How do you grip a surface made of loops? This site on a DUF1540 domain-containing protein from Fusobacteriaceae mixes oily side chains with charges and exposed backbone, so a binder must cover the greasy parts without stranding polar groups away from water.

The target sequence: MKMSQVLDCDAVNCIYNKDKKCHTLAVNIGDKEPLCDTFMTGASKGGFDDVIGGVGSCKVSECSFNKSYECMSTGVHMSIVGDHVDCKTYHKK

The starting 90-residue minibinder: MKAKVFLWDKDGELISSELKNVEIDVSKEDLLNIKPEDDEYKEIILKVGDLEFPIDASKFNRSVDEDGTSIAFQFEKDGIYSANFIFEED

In silico complex, binder last:
Amino acid sequence: MKMSQVLDCDAVNCIYNKDKKCHTLAVNIGDKEPLCDTFMTGASKGGFDDVIGGVGSCKVSECSFNKSYECMSTGVHMSIVGDHVDCKTYHKK
Amino acid sequence: MKAKVFLWDKDGELISSELKNVEIDVSKEDLLNIKPEDDEYKEIILKVGDLEFPIDASKFNRSVDEDGTSIAFQFEKDGIYSANFIFEED
Repeated sequence: MKMSQVLDCDAVNCIYNKDKKCHTLAVNIGDKEPLCDTFMTGASKGGFDDVIGGVGSCKVSECSFNKSYECMSTGVHMSIVGDHVDCKTYHKK
Repeated sequence: MKAKVFLWDKDGELISSELKNVEIDVSKEDLLNIKPEDDEYKEIILKVGDLEFPIDASKFNRSVDEDGTSIAFQFEKDGIYSANFIFEED
């Protein structure tokens, strides 16, 4: 099974963000919002230059794309909201 | 502590998704304070079931929510590239 990809993320202040792409392999999507729990700010960029990341796990069981904590969508869009990053592909069941 | 563990390979293909015991040899507070910008090599021991993985803390994707129920590590061992964890009640 192929990981659902983060198609774009506008949180350019995230250490994993390069050119609005997520450069870590697998993010965690957590409670509420839903939140990207992987979001982190810092002085230096991290992650892997040759990797575009996907949803490694998603805690939000009320999302219609969620099946056993996996994202079944073909891809997700992430966006910064205030001081956190949200999954904008979320669709309540 | 039990978690649903997703193991992913480098191509983003799922290796396994199983409920396993997971232990990490650092505190939640220490995890939150480790940054990739640290130039010191720091090793974290990750235990997943019977497996034990030393992870270079300078190269991992760390994700811990406020209650510590969602954790992810990336490492390069035996074809495993990412381990994502969700602690849940059954």

All structures and binding changes here come from computation, not experiment. Each mutant is built on the template, the best design so far. Edited residues belong to the binder, and the partners they touch belong to the target.

Trp8 touches Met3 and Gly56, Asn61 meets Tyr16 and hydrogen-bonds to Thr24 and Ala26, and Arg62 only grazes the target. Are Trp8Tyr, Asn61Ser and Arg62Ile harmful or helpful to the complex? Harmful, the prediction says. No reliable pose emerges, so contacts cannot explain why.

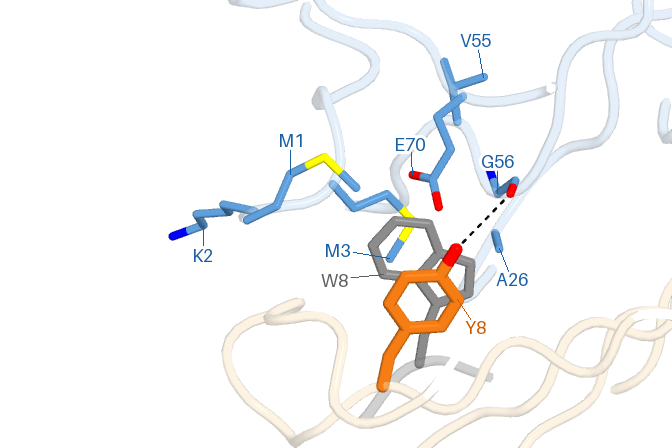
Trp8Tyr near target Met3 and Gly56, with the old side chain gray, the new one orange and target residues blue. Here and below, any dashes link polar atoms that lie close in one sampled model; the description keeps to bonds found in a majority of the models.

Asp11's backbone bonds to Lys2, Asn84 hydrogen-bonds to Asn28 and rests on Gly56, and Glu88 has no steady partner. With Asp11Ser, Asn84Leu and Glu88Ser, does predicted binding drop? Yes, it drops. Leucine cannot replace Asn84's hydrogen bond, but the pose is too uncertain to confirm that cause.

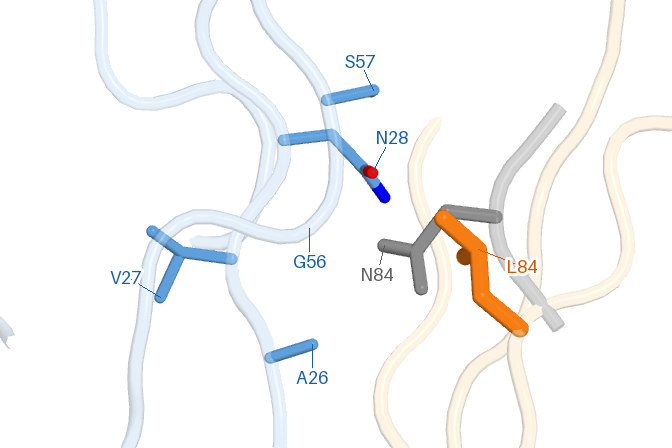
Asn84Leu beside target Asn28 and Gly56.

Glu37 and Pro54 lack stable contacts, while Asn61 bonds to Thr24 and Ala26. Do Glu37Phe, Pro54Lys and Asn61Val hurt or help? They help predicted binding, and this becomes the template. Phe37 lies against Tyr16, Gly46 and Gly47, Val61 rests on Tyr16 and Thr24, and Lys54 stays uninvolved. Nonpolar packing probably outweighs the lost hydrogen bonds, including binder Gln74's to Thr24.

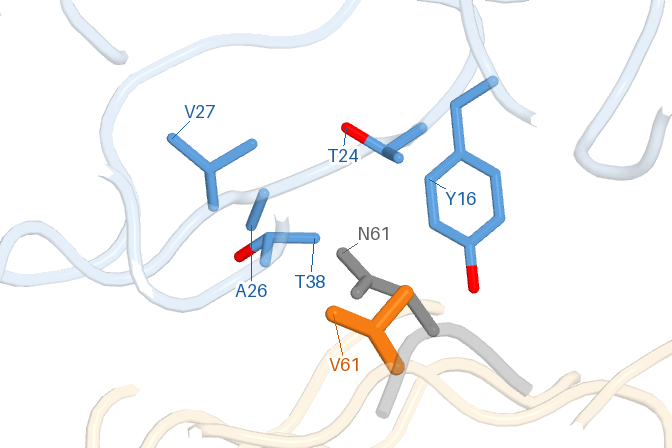
Asn61Val beside target Tyr16, Thr24 and Ala26.

Phe6 covers Ser57, Tyr69 and Glu70, Asn84 bonds to Asn28, and Ala72 and Tyr81 make glancing contacts. Where do Phe6Asn, Ala72Tyr, Tyr81Val and Asn84Glu land relative to the template? Far below it in the prediction, with no dependable pose. Losing Phe6's ring or crowding target Asn28 might contribute.

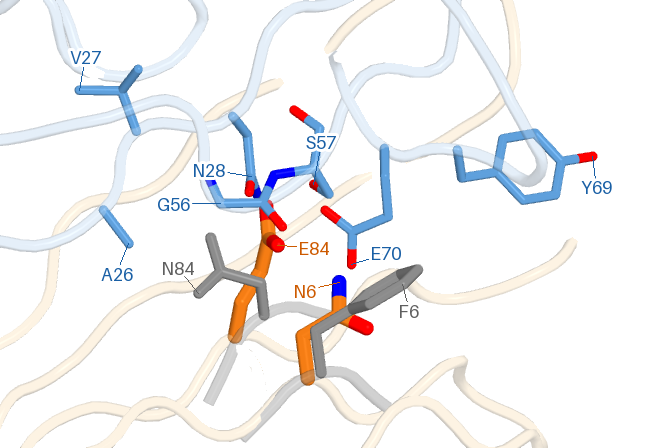
Asn84Glu and Phe6Asn laid onto the earlier pose, near target Asn28, Ser57 and Tyr69.

Asp11 bonds to Lys2, Val61 touches Tyr16 and Thr24, and Ile86 touches Ser57, Lys59 and Tyr69. Would Asp11Pro, Val61Met and Ile86Val leave predicted binding unaffected? Yes, essentially, and the template stays. Pro11 keeps the backbone bond, Met61 also reaches Gly47 and Phe48, and Val86 retains only Tyr69. Gains and losses may cancel.

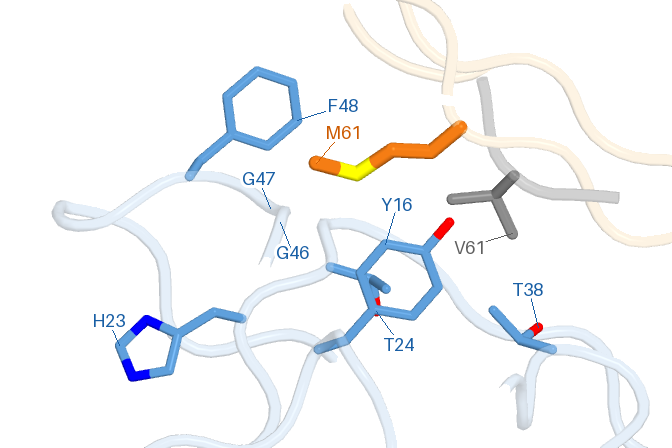
Val61Met among target Tyr16, Thr24, Gly47 and Phe48.

Gly12 pairs with Met3's backbone, Glu13 touches Lys2, Gln74 meets Thr24, Leu25 and Phe48, and Ile86 sits as before. Are Gly12Phe, Glu13Asn, Gln74Lys and Ile86Val harmful or helpful? Helpful, as computed, and all are carried forward. Phe12 keeps the backbone bond while covering Met3 and Val51, and Lys74 forms a salt bridge with Asp50. These additions plausibly outweigh the looser contacts of Asn13 and Val86.

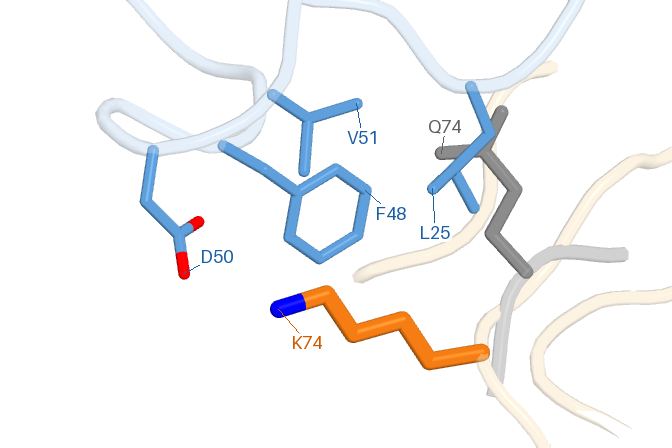
Gln74Lys near target Leu25, Phe48 and Asp50, with the old binder laid onto the new pose.

Phe6 touches Ser57 and Glu70, Val64 pairs with Asp37's backbone, and Asn84 meets Ala26 and Asn28. With Phe6His, Val64Tyr and Asn84Phe, does predicted binding drop? No, it holds steady, and the template stays. His6 hydrogen-bonds to Glu70, Tyr64 keeps the backbone pairing, and Phe84 covers Ala26, Gly56 and Ser57. Binder Phe37 shifts toward target Ile15, so the interface seems to trade contacts evenly.

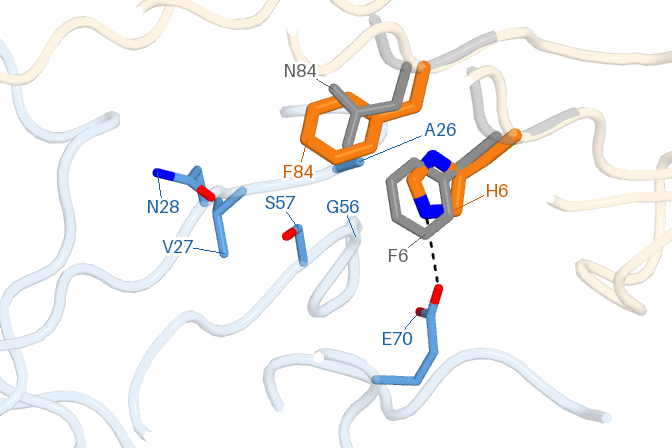
Asn84Phe and Phe6His near target Ala26, Gly56, Ser57 and Glu70.

Asn13 brushes Met1 and Lys2, Phe37 nestles against Tyr16 and the Gly46–Phe48 loop, and Ser63 hydrogen-bonds to Asn28 and Thr38. Do Asn13Gln, Phe37Val and Ser63Val hurt or help? They hurt modelled binding. Gln13 gains Lys2, but Val37 touches only Ser44, and Val63 lacks the bonding hydroxyl. Binder Val64 also loses its backbone bond, so both packing and polar losses may matter.

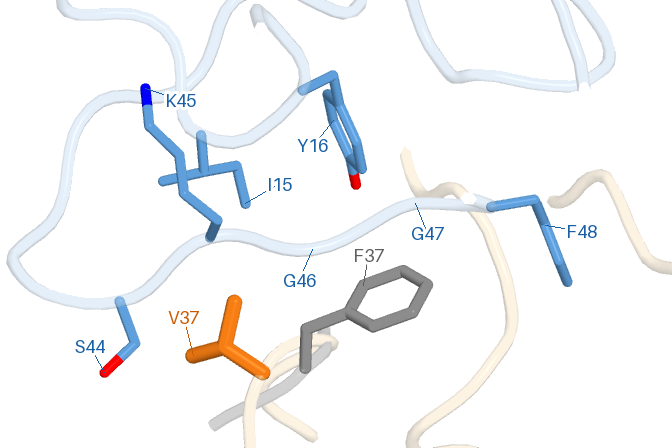
Phe37Val near target Tyr16, Ser44 and Phe48.

Trp8 and Phe12 both touch Met3, Phe37 sits by Tyr16, and Ile45 has no lasting contact. Where do Trp8Tyr, Phe12Gly, Phe37Glu and Ile45Thr land? Far below the template in predicted binding. Tyr8 still reaches Met3, but Gly12 hardly engages and Glu37 finds no partner. Stripping rings from two separate patches is the likely cost.

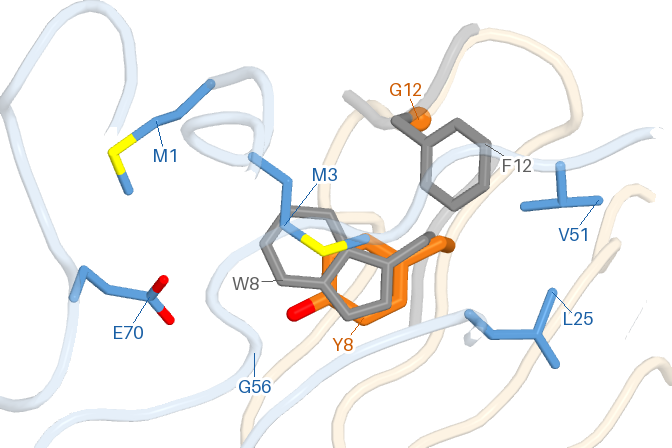
Phe12Gly and Trp8Tyr near target Met3 and Val51.

Phe37 and Val61 share Tyr16, while Val64 pairs with Asp37. Would Phe37Glu, Val61Ser and Val64Phe leave binding unaffected? No, it is expected to drop. Ser61 adds a bond to Ala26's backbone and Phe64 keeps its pairing, but Glu37 merely skims Ala43 and Ser44. A carboxylate is probably a poor substitute for the ring.

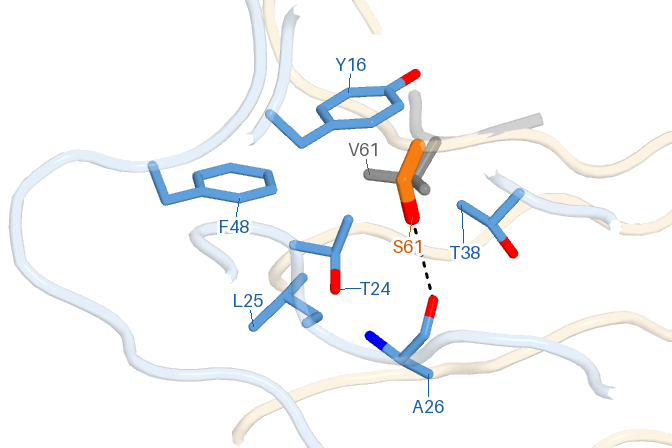
Val61Ser beside target Tyr16, Thr24 and Ala26.

Phe60 and Arg62 lightly touch the Tyr16 area, and Tyr81 grazes Leu25 and Val51. Are Phe60Ala, Arg62Met and Tyr81Gln harmful or helpful? Harmful, by prediction. The new residues contribute little contact, and binder Phe37 loses Tyr16, Gly47 and Phe48. Peripheral residues may help position that ring.

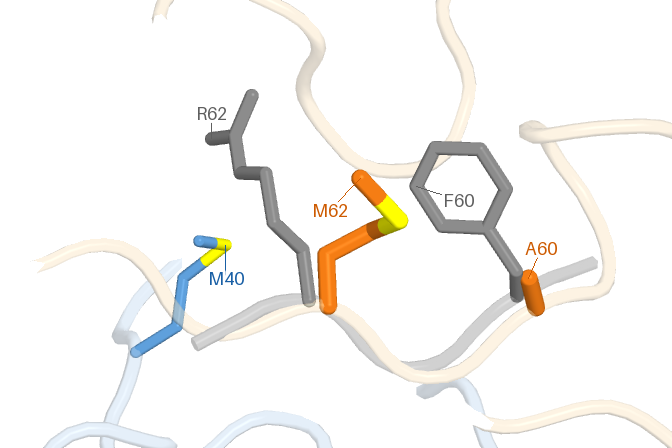
Arg62Met and Phe60Ala with target Met40.

Phe12 covers Met3 and Val51, Pro36 touches Met40, Val64 pairs with Asp37, and Phe73 brushes Leu25. With Phe12Val, Pro36Val, Val64Tyr and Phe73Trp, does predicted binding drop? Yes, sharply. Val12 misses Val51, Val36 disengages, Tyr64 trades its backbone bond for Met40, and Trp73 remains marginal. Binder Phe37 also loses most of its packing, perhaps because proline was shaping its loop.

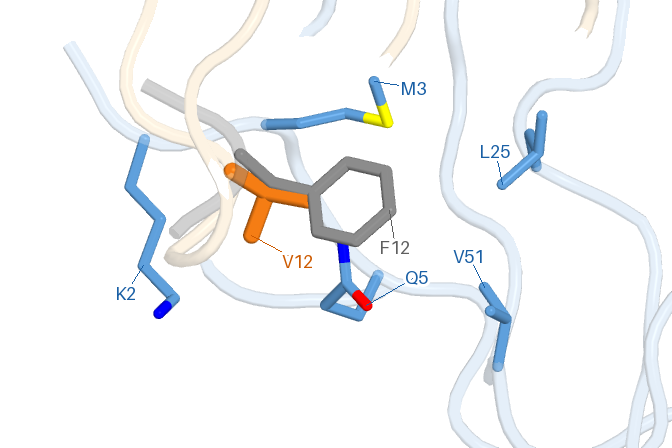
Phe12Val near target Lys2, Met3 and Val51.

Phe37 rests on its Tyr16 patch, Ser70 bonds to Asn28, and Ala72 grazes Leu25 and Ala26. Do Phe37Tyr, Ser70Gln and Ala72Trp hurt or help? They hurt computed binding. Gln70 keeps the bond and Trp72 packs broadly, but Tyr37 moves to Ser44, and binder Phe6 and Leu14 lose contacts. The added hydroxyl or the tryptophan's bulk may disturb the fit.

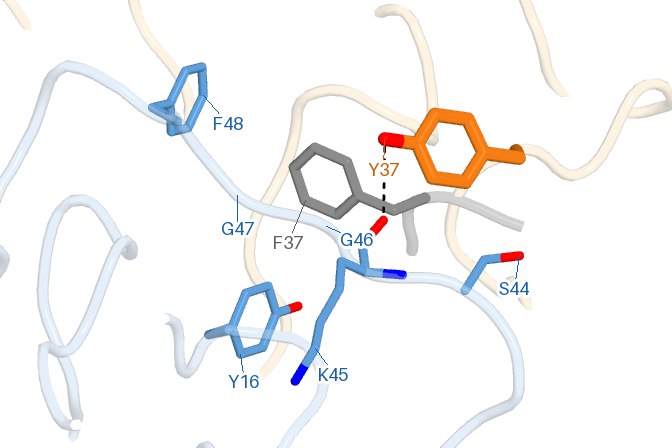
Phe37Tyr near target Tyr16, Ser44 and Phe48.

Val61 touches Tyr16 and Thr24, Arg62 skims the surface nearby, and Glu66 forms a salt bridge with Lys32. Where do Val61Phe, Arg62Glu and Glu66Thr land? Below the template, as modelled. All three barely reach the target, the bridge disappears, and binder Phe37 loses Tyr16 and Gly47. A rigid ring may be too bulky at position 61, where flexible methionine fits.

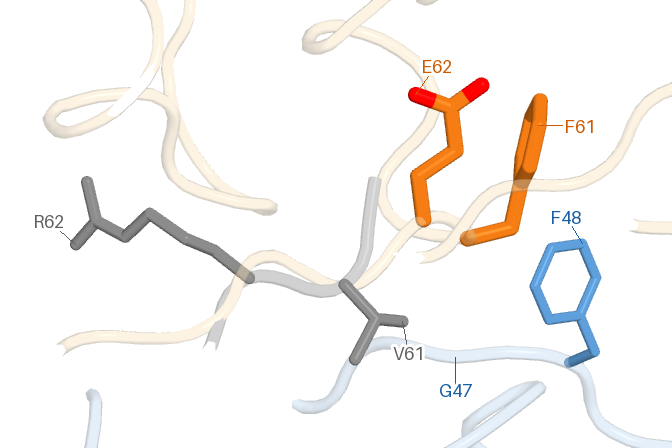
Val61Phe and Arg62Glu near target Gly47 and Phe48, with the old binder laid onto the new pose.

Trp8 touches Met3, Asp11 bonds to Lys2, and Phe37 spans Tyr16 and the glycine loop. Would Trp8Ser, Asp11Gln and Phe37Asn leave binding unaffected? No, it is predicted to fall steeply. Each replacement makes only faint contact, suggesting that small polar groups cannot cover what the rings did.

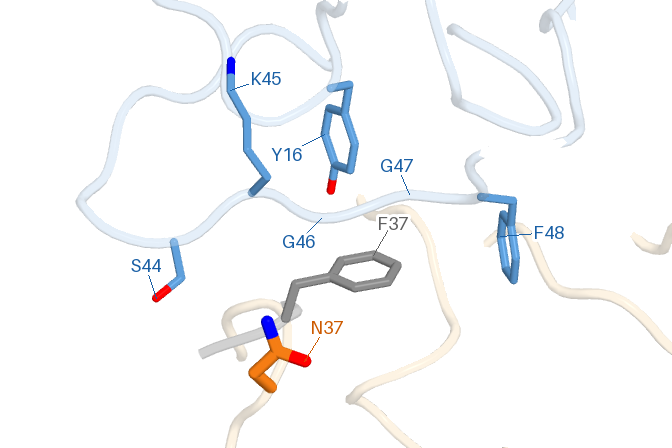
Phe37Asn near target Tyr16, Ser44 and Lys45.

Arg62 brushes Tyr16, Asp37, Thr38 and Met40. Is Arg62Lys alone harmful or helpful? Helpful in the prediction, making this the template. Lysine keeps the charge and the same light contacts. Elsewhere, binder Asp67 escapes the like charge of target Asp31, but binder Glu66 loses its salt bridge and Ser70 its hydrogen bond. The contacts do not clearly explain the gain.

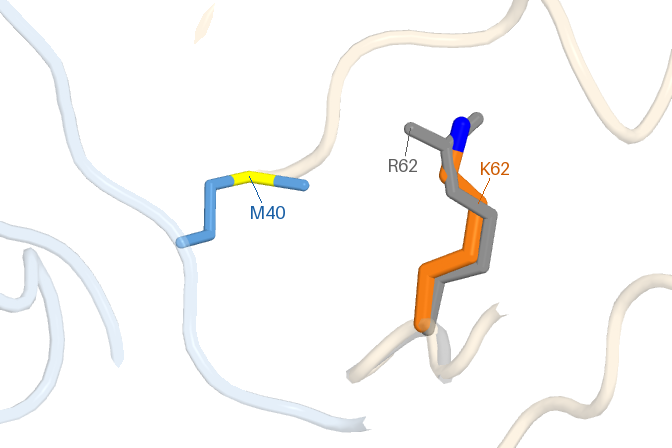
Arg62Lys with target Met40.

Ser27 sits in a loop with no steady target contact. With Ser27Thr, does predicted binding drop? No, it holds steady, and the edit is not kept. Threonine finds no partner either, which probably explains the indifference.

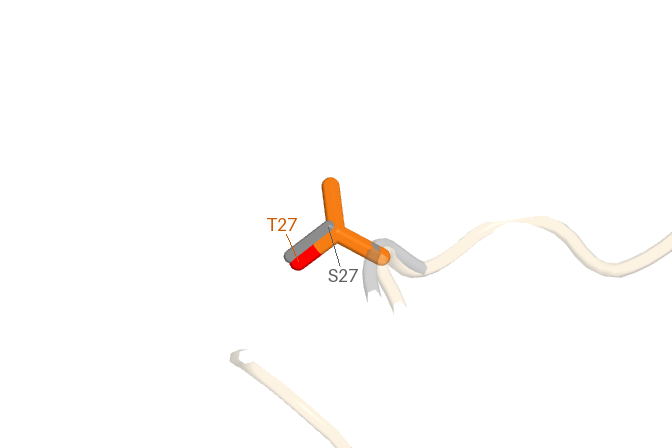
Ser27Thr, with no target residue close enough to draw.

The best design is the Arg62Lys mutant, which also carries Gly12Phe, Glu13Asn, Glu37Phe, Pro54Lys, Asn61Val, Gln74Lys and Ile86Val. It is predicted to bind far better than the starting design, with a confidently modelled interface.

Its sequence: MKAKVFLWDKDFNLISSELKNVEIDVSKEDLLNIKPFDDEYKEIILKVGDLEFKIDASKFVKSVDEDGTSIAFKFEKDGIYSANFVFEED

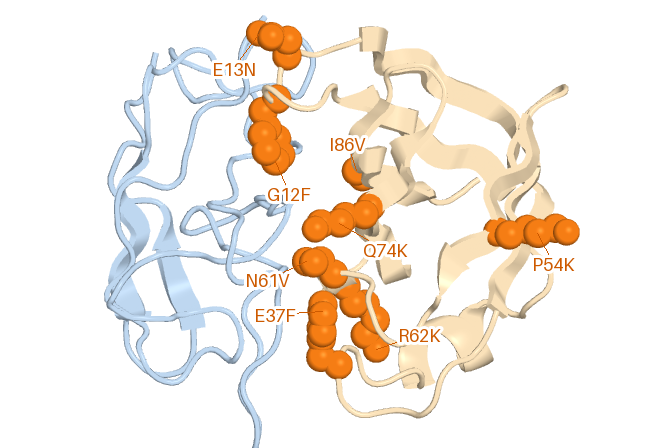
The final complex, with the target pale blue, the binder pale orange and side chains that differ from the start as orange spheres.

The predictions favor a binder that covers two nonpolar patches. Phe37 and compact Val61 meet target Tyr16, with the ring extending over Gly46 to Phe48, while Trp8, Phe12 and Leu14 cover target Met1, Met3 and Val51. Every mutant replacing Phe37 or Phe12 fares worse, although none changes either alone.

Polar contacts complete the favored interface. Binder Ser63 offers a hydroxyl to Asn28 and Thr38, Lys74 pairs with Asp50, and Asp65 and Asp67 pair with Lys59. Backbone bonds hold the target's first residues and Asp37, and lysine is preferred over arginine at binder position 62.

The predictions argue against shrinking the rings at 8, 12 and 37, adding polarity at 37, or placing a ring at 61. They also suggest caution at binder Pro36 and Phe60, where edits accompany a loss of Phe37's packing.